# Fitting a minibinder to a HIT domain-containing protein

The binder covers a patch near the N-terminus of its target, a HIT domain-containing protein. A short helix and the loop after it present valine, isoleucine and proline side chains, with two more isoleucines on neighboring loops and a lysine and glutamates at the rim. Two helices of the 66-residue binder lie against this surface.

Target sequence: MTVFEKIIKGEIPCNKVLENEDFLAFHDIAPKAPIHVLVIPKKFAKDFQQVSPQEMVGMTNFIQECAKTLGLDKNGYRIISNVGIDGGQEIPYLHFHLLGGAKLRWDNLAQNISEQQRLEEAKKGM

Starting binder: SSADDKYTLKYIFVMMRKNIKKMKKLAKAMKKGSSGMSKASILYSLKNLRKQMAMLLKELKKLMSQ

Here is the predicted structure of the unmutated complex.
Amino acid sequence: MTVFEKIIKGEIPCNKVLENEDFLAFHDIAPKAPIHVLVIPKKFAKDFQQVSPQEMVGMTNFIQECAKTLGLDKNGYRIISNVGIDGGQEIPYLHFHLLGGAKLRWDNLAQNISEQQRLEEAKKGM
Amino acid sequence: SSADDKYTLKYIFVMMRKNIKKMKKLAKAMKKGSSGMSKASILYSLKNLRKQMAMLLKELKKLMSQ
Repeated sequence: MTVFEKIIKGEIPCNKVLENEDFLAFHDIAPKAPIHVLVIPKKFAKDFQQVSPQEMVGMTNFIQECAKTLGLDKNGYRIISNVGIDGGQEIPYLHFHLLGGAKLRWDNLAQNISEQQRLEEAKKGM
Repeated sequence: SSADDKYTLKYIFVMMRKNIKKMKKLAKAMKKGSSGMSKASILYSLKNLRKQMAMLLKELKKLMSQ
């Protein structure tokens, strides 16, 4: 049982932002931005690859409402959902990161190609 | 699973630490009266934090008994 399931069941507290019959939003305990909120469905889905489009209709509305409640709708925000090992998913329960409250960087998300690798590839194109 | 329990333990300890910091700040504000919050609002917040701590301790005891 994941920590998200325990939070939904009311066994572990969270710093709630918004909740309806189908969805729950709460502050991440280790925020990566001034606003870092997790948005989860109450109906289990492992990841974004498995969630139904019908569920995502409600999720879309709920995330937009969260962003408005948090004051993010005018200046902008970032949505992330990690899928699988390469996507960095640590908890096998669908969740969206809602990030904002400052200008967000687009840093290196993957291993950079080294300068030597770039030189070797250029030689092949000759 | 064991990986789920490890993440849950990390969550519990971080929440407890953050809640203790909040409780200390509210107690200091109660004594000084400089926070801009009413005493009734501070007491309500402290009551809620104590309830949360009890929930976290209950879950911690369950995980430690496995």

Every structure and outcome here comes from a structure prediction model, and nothing has been measured. A script chooses the swaps, and each variant is compared with the incumbent, the best design so far.

## The helix faces around the target's Ile12 and Pro13

The first variant changes the binder's Tyr11 to Ile and Glu59 to Arg, and is predicted to bind far worse. In the starting design, Tyr11 on the first helix reaches the target's Val3, Ile7, Ile12 and Ile29 and hydrogen bonds to the backbone of Pro13. Glu59, on the second helix, forms a salt bridge with the target's Lys6.

The variant cannot be placed reliably, so its contacts are unknown. Isoleucine is shorter than tyrosine, and arginine would bring a positive charge toward Lys6. Either swap could be responsible.

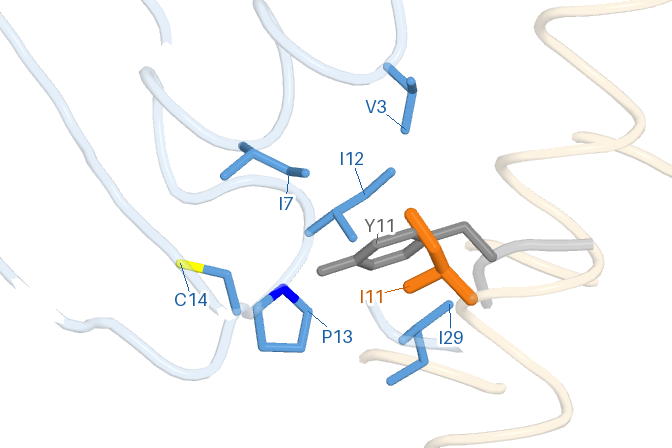
Tyr11 to Ile near the target's Val3, Ile7, Ile12 and Ile29, with the old side chain in gray, the new one in orange and target residues in blue. Only one of the repeated predictions is pictured each time, with dashes for its possible hydrogen bonds; the text follows the consensus of the predictions, so the two can differ.

Changing the binder's Met15 to His leaves predicted binding about the same. Histidine rests against the target's Pro13 and Ile29, just as methionine does, while a few contacts shift elsewhere. A small polar ring appears to be an adequate substitute without adding anything, and Met15 stays.

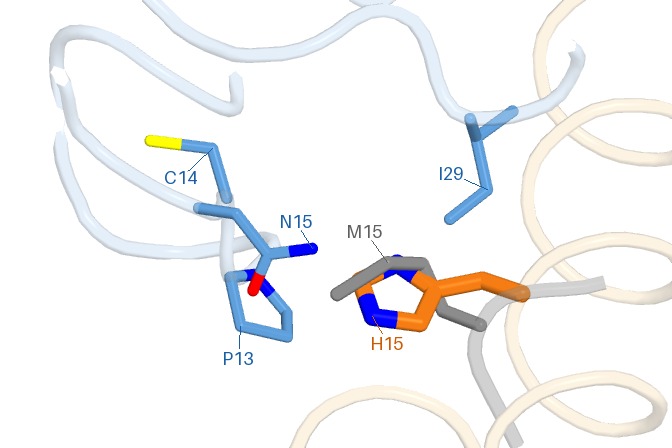
Met15 to His beside the target's Pro13, Cys14, Asn15 and Ile29.

Leu56 to Ile, on the binder's second helix, ranks worse. Both isomers touch the target's Pro13, but in the variant the binder's Tyr11 loses its hydrogen bond to that proline's backbone. Isoleucine branches closer to the main chain than leucine, which may change how the helices settle around the target's loop.

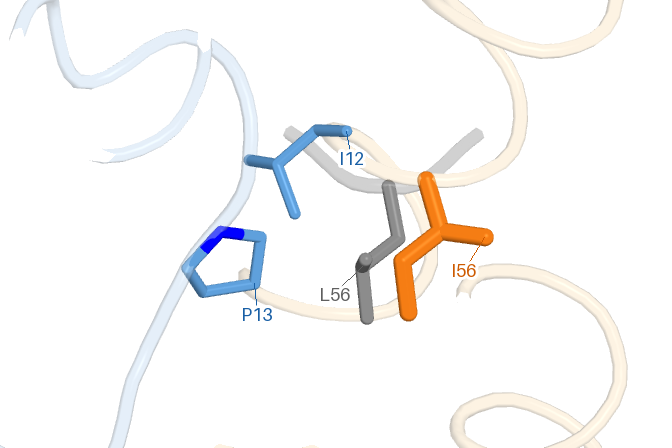
Leu56 to Ile next to the target's Ile12 and Pro13.

Swapping the binder's Ile12 to Met and Val14 to Trp gives a poorer predicted binder. Each keeps its old partner: position 12 meets the target's own Ile12, and position 14 meets the target's Ile29. The larger tryptophan finds no additional partner, and the binder's Met55 slips off the target's Ile12. These contacts do not reveal which swap is costly.

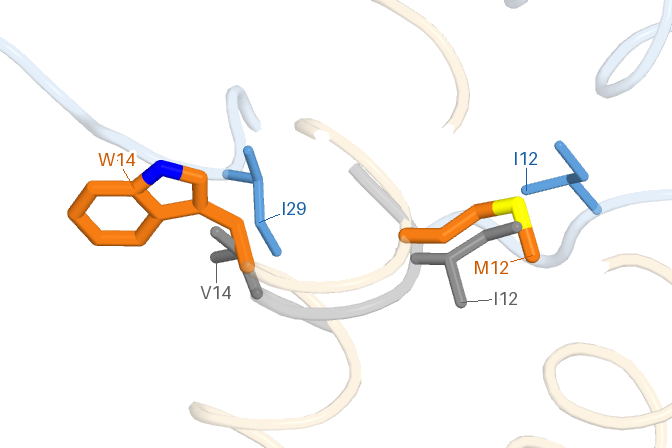
Val14 to Trp and Ile12 to Met in the binder, with the target's Ile12 and Ile29.

Leu56 to Trp is predicted to impair binding severely. The leucine sits against the target's Pro13, whereas the tryptophan variant has no dependable placement at all. A double ring may simply be too large here. Taken with the isoleucine result, this suggests that the position is particular about shape as well as hydrophobicity.

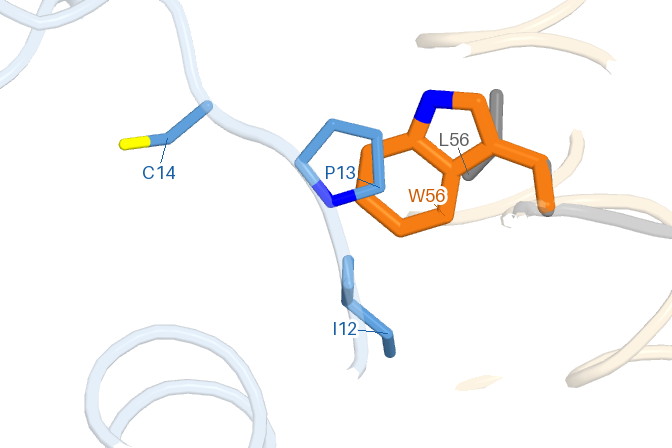
Leu56 to Trp, laid onto the earlier design's pose near the target's Ile12, Pro13 and Cys14.

The variant with Met55 to Lys and Glu59 to Met is far inferior by the score. The binder's Met55 covers the target's Ile12 and Pro13, and lysine trades that cover for a hydrogen bond to the backbone of Gly10. Methionine at 59 still touches the target's Lys6 and Ile12 but cannot form the salt bridge.

Removing Glu59 should ease repulsion from the target's nearby Glu11, yet any such relief is evidently outweighed. The lost nonpolar cover and the lost charge pair are both plausible causes.

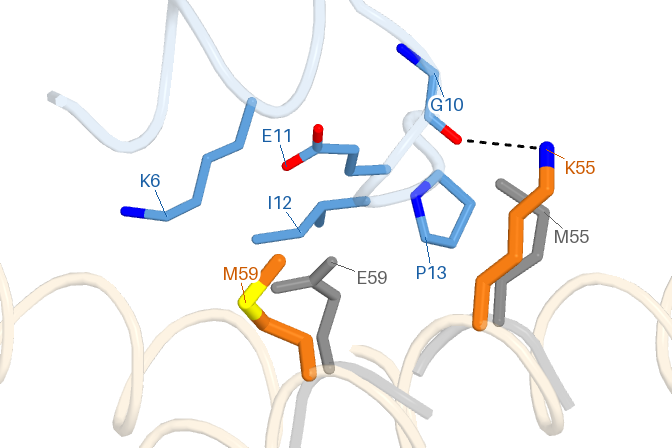
Glu59 to Met and Met55 to Lys along the target's Lys6, Gly10, Glu11, Ile12 and Pro13.

## Along the target's loop from Pro13 to Asn15

Met15 to Tyr together with Lys18 to Glu is predicted to bind better. The binder's new tyrosine keeps methionine's contacts with the target's Pro13 and Ile29, extends to Cys14 and hydrogen bonds to Asn15. Glu18 gives up lysine's hydrogen bond to the backbone of Ile29 and only grazes that residue.

A ring with a hydroxyl tip suits a site where nonpolar side chains border polar groups, although this variant alone cannot apportion the credit. Both swaps are carried forward into the new incumbent.

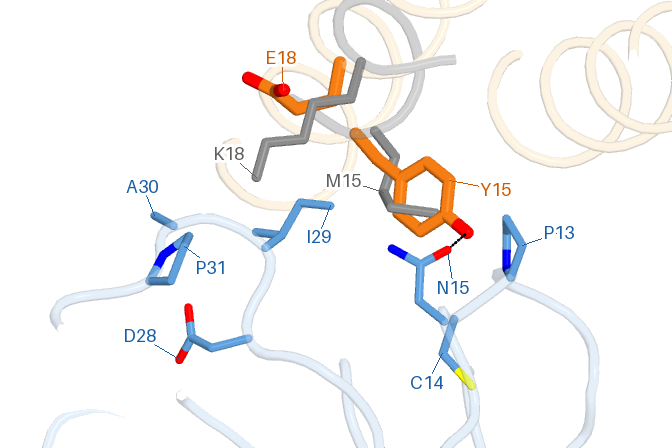
Met15 to Tyr and Lys18 to Glu by the target's Pro13, Cys14, Asn15 and Ile29.

With Met55 changed to Phe, the design ranks far worse. The binder's methionine lies over the target's Ile12 and Pro13, but the model finds no convincing arrangement for the phenylalanine variant. Methionine is both nonpolar and flexible, and this site may need both properties: phenylalanine is rigid, and the lysine tried earlier is charged.

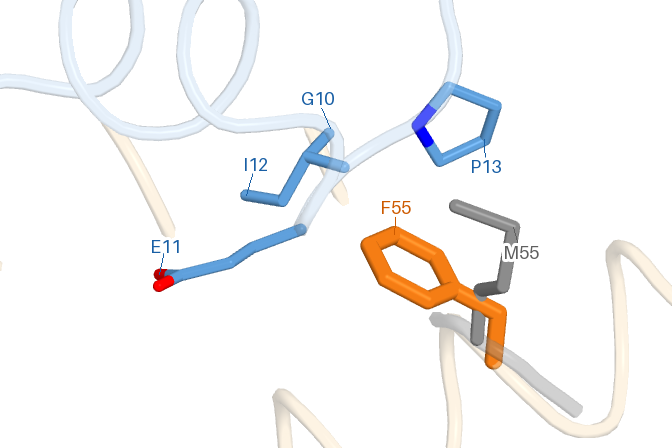
Met55 to Phe, laid onto the earlier design's pose beside the target's Gly10, Glu11, Ile12 and Pro13.

Returning Tyr15 to Met, with Glu18 still present, makes a poorer predicted binder. Methionine touches the target's Pro13, Cys14, Asn15 and Ile29, but the hydrogen bond to Asn15 is gone. Farther away, the binder's Asp4 lets go of the target's Met1. This reversal isolates the tyrosine as a real contributor to the ranking, while the value of Glu18 remains unsettled.

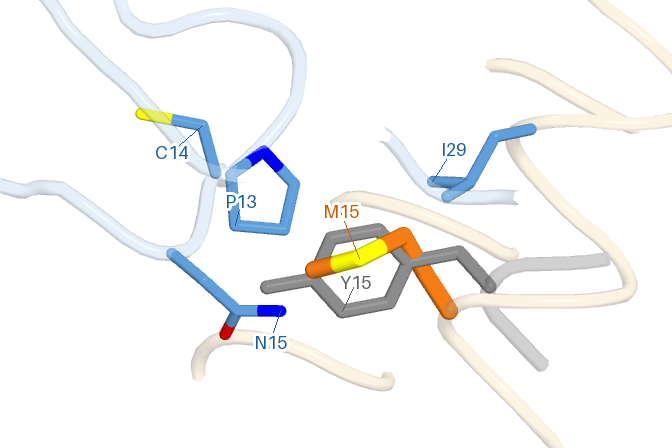
Tyr15 to Met against the target's Pro13, Cys14, Asn15 and Ile29.

## The first helix, from the target's N-terminus to Ile29

Tyr7 to Leu with Thr8 to Ile is predicted to bind worse. The binder's Tyr7 touches the target's Glu90 and Ile91; leucine keeps Ile91 and exchanges Glu90 for Val3. At position 8, isoleucine retains threonine's contact with Val3 and adds Lys6.

Meanwhile the binder's Tyr11 loses both the target's Ile12 and its hydrogen bond to Pro13, and Asp4 loses the target's Thr2. The pair may nudge the helix out of position, though neither swap can be singled out.

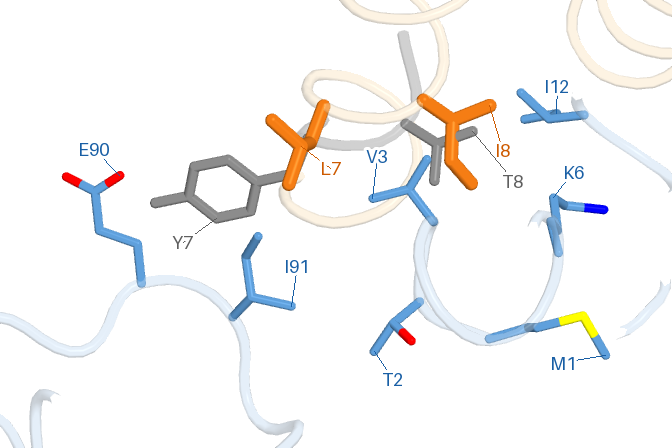
Thr8 to Ile and Tyr7 to Leu near the target's Val3, Lys6, Glu90 and Ile91.

Tyr7 to Gln, on its own, is predicted to improve binding. Glutamine keeps only the contact with the target's Ile91, and the hydrogen bonds rearrange some distance away. The binder's Tyr15 takes over the Pro13 backbone bond from Tyr11 and releases the target's Cys14 and Asn15. The binder's Gln52 now bonds to Asn15.

A slimmer polar side chain at this edge may let both helices seat more favorably, but the local contacts alone do not explain the gain. Gln7 joins Tyr15 and Glu18 in the incumbent.

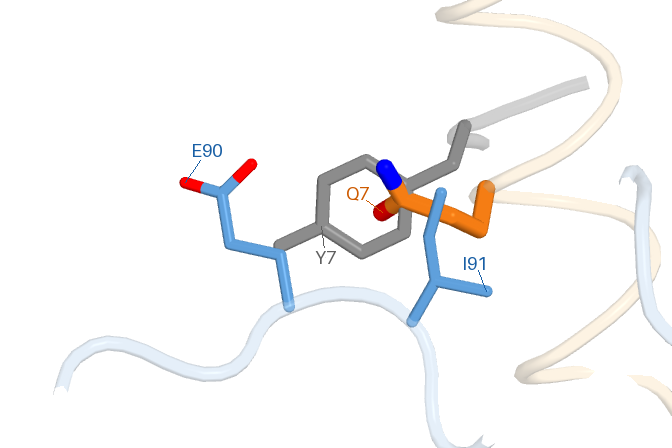
Tyr7 to Gln beside the target's Glu90 and Ile91.

Tyr11 to His ranks far worse. The binder's histidine reaches the same Val3, Ile7, Ile12 and Ile29 on the target, and even hydrogen bonds to the Pro13 backbone. Tyr15 shifts its own bond from Pro13 to the backbone of Asn15, and Gln52 loses its bond to Asn15.

The contacts hardly suggest so large a drop. Histidine is smaller and more polar than tyrosine, so it probably fills this hydrophobic cluster less well. Poor filling would also fit the earlier variant with isoleucine here.

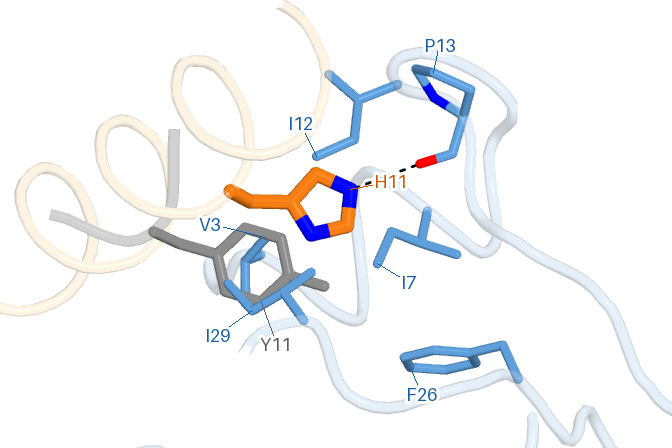
Tyr11 to His among the target's Val3, Ile7, Ile12, Pro13, Phe26 and Ile29.

Lys24 to Ala makes no appreciable difference to the ranking. This position lies farther along the binder's first helix, and neither side chain holds a lasting contact with the target, which likely explains the indifference. The incumbent keeps Lys24.

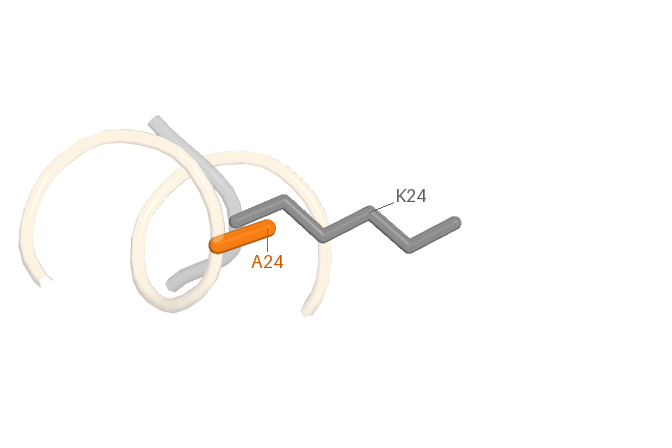
Lys24 to Ala, with no target residue close enough to be drawn.

Tyr15 to Leu yields a much poorer predicted binder. The binder's tyrosine rests on the target's Pro13 and Ile29 and hydrogen bonds to the Pro13 backbone. Leucine merely brushes those residues and Ile12, and the bond from the binder's Gln52 to the target's Asn15 also disappears.

Reach seems to matter at this position. Methionine and histidine both maintain contact, tyrosine adds a hydrogen bond, and leucine apparently falls short.

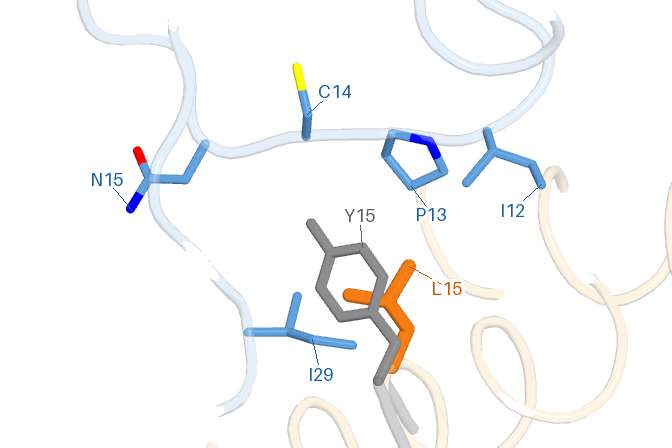
Tyr15 to Leu facing the target's Ile12, Pro13, Cys14, Asn15 and Ile29.

Thr8 to Ala with Leu9 to Ile is about level with the incumbent by the score. The binder's Thr8 only skims the target's N-terminal residues, and alanine touches Lys6. Position 9 has no stable target partner with either side chain. Little seems to be at stake in these two swaps, and neither is kept.

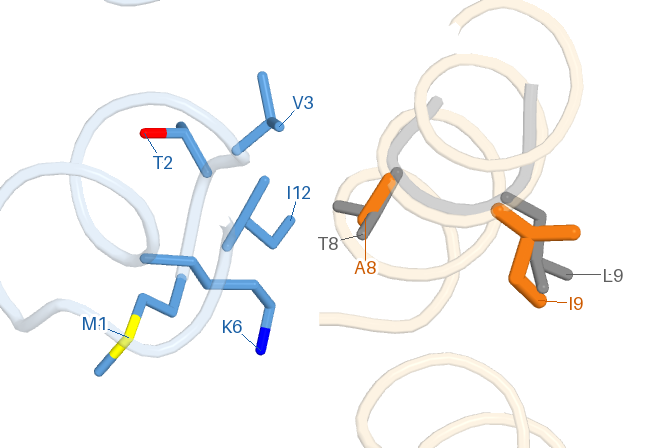
Thr8 to Ala and Leu9 to Ile near the target's Met1, Thr2, Val3, Lys6 and Ile12.

## The second helix opposite the target's Asn15

Gln52 to Leu is predicted to impair binding. Leucine preserves the contact with the target's Pro13 but has no amide to hydrogen bond with Asn15, and the binder's Tyr11 also loses touch with the target's Ile12. The site appears to prefer a side chain that can both lie against the proline and offer a polar tip.

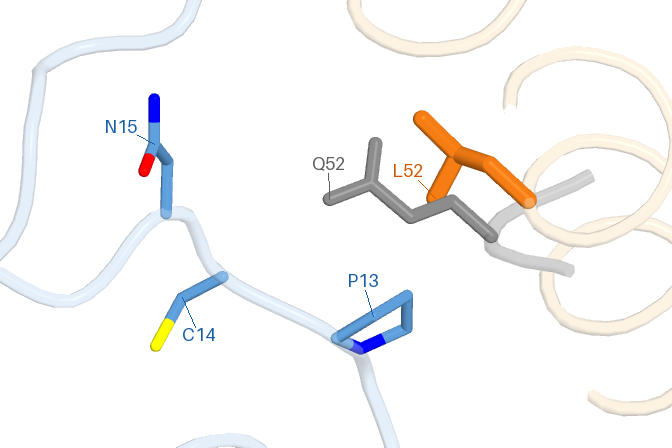
Gln52 to Leu next to the target's Pro13, Cys14 and Asn15.

## The whole interface

The best design carries Tyr7 to Gln, Met15 to Tyr and Lys18 to Glu. It ranks far better than the starting binder, and its interface is predicted with confidence.

Final binder: SSADDKQTLKYIFVYMRENIKKMKKLAKAMKKGSSGMSKASILYSLKNLRKQMAMLLKELKKLMSQ

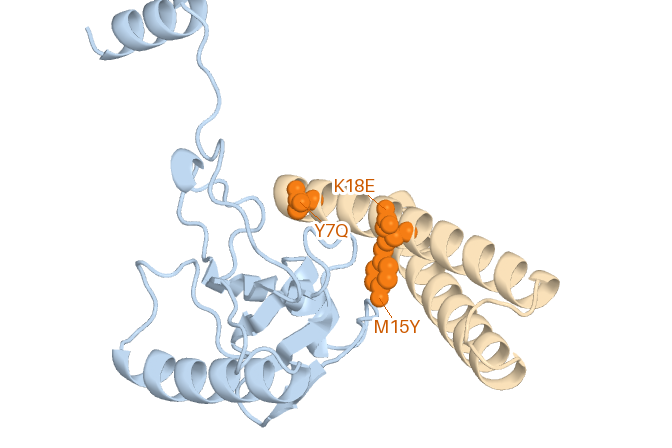
The final complex, with the target in pale blue, the binder in pale orange and the side chains that differ from the start as orange spheres.

The predictions favor a binder that surrounds the target's Pro13 and covers the hydrophobic cluster beside it. On the binder's first helix, that means a large aromatic Tyr11 over the target's Val3, Ile7, Ile12 and Ile29, and a Tyr15 long enough to touch Pro13 and Ile29 while donating a hydrogen bond. At the edge near the target's Ile91, the slimmer Gln7 is preferred to tyrosine.

On the binder's second helix, the favored side chains against Pro13 are a flexible, nonpolar Met55, a Leu56 and a Gln52 that also bonds to the target's Asn15. Keeping Glu59 opposite the target's Lys6 looks prudent, although it is only ever replaced alongside another swap.

The predictions argue against smaller side chains at binder positions 11 and 15, bulky rings at 55 and 56, isoleucine at 56 and a purely nonpolar leucine at 52. The peripheral positions 8, 9 and 24 tolerate the alanine or conservative swaps tried there, with no predicted gain.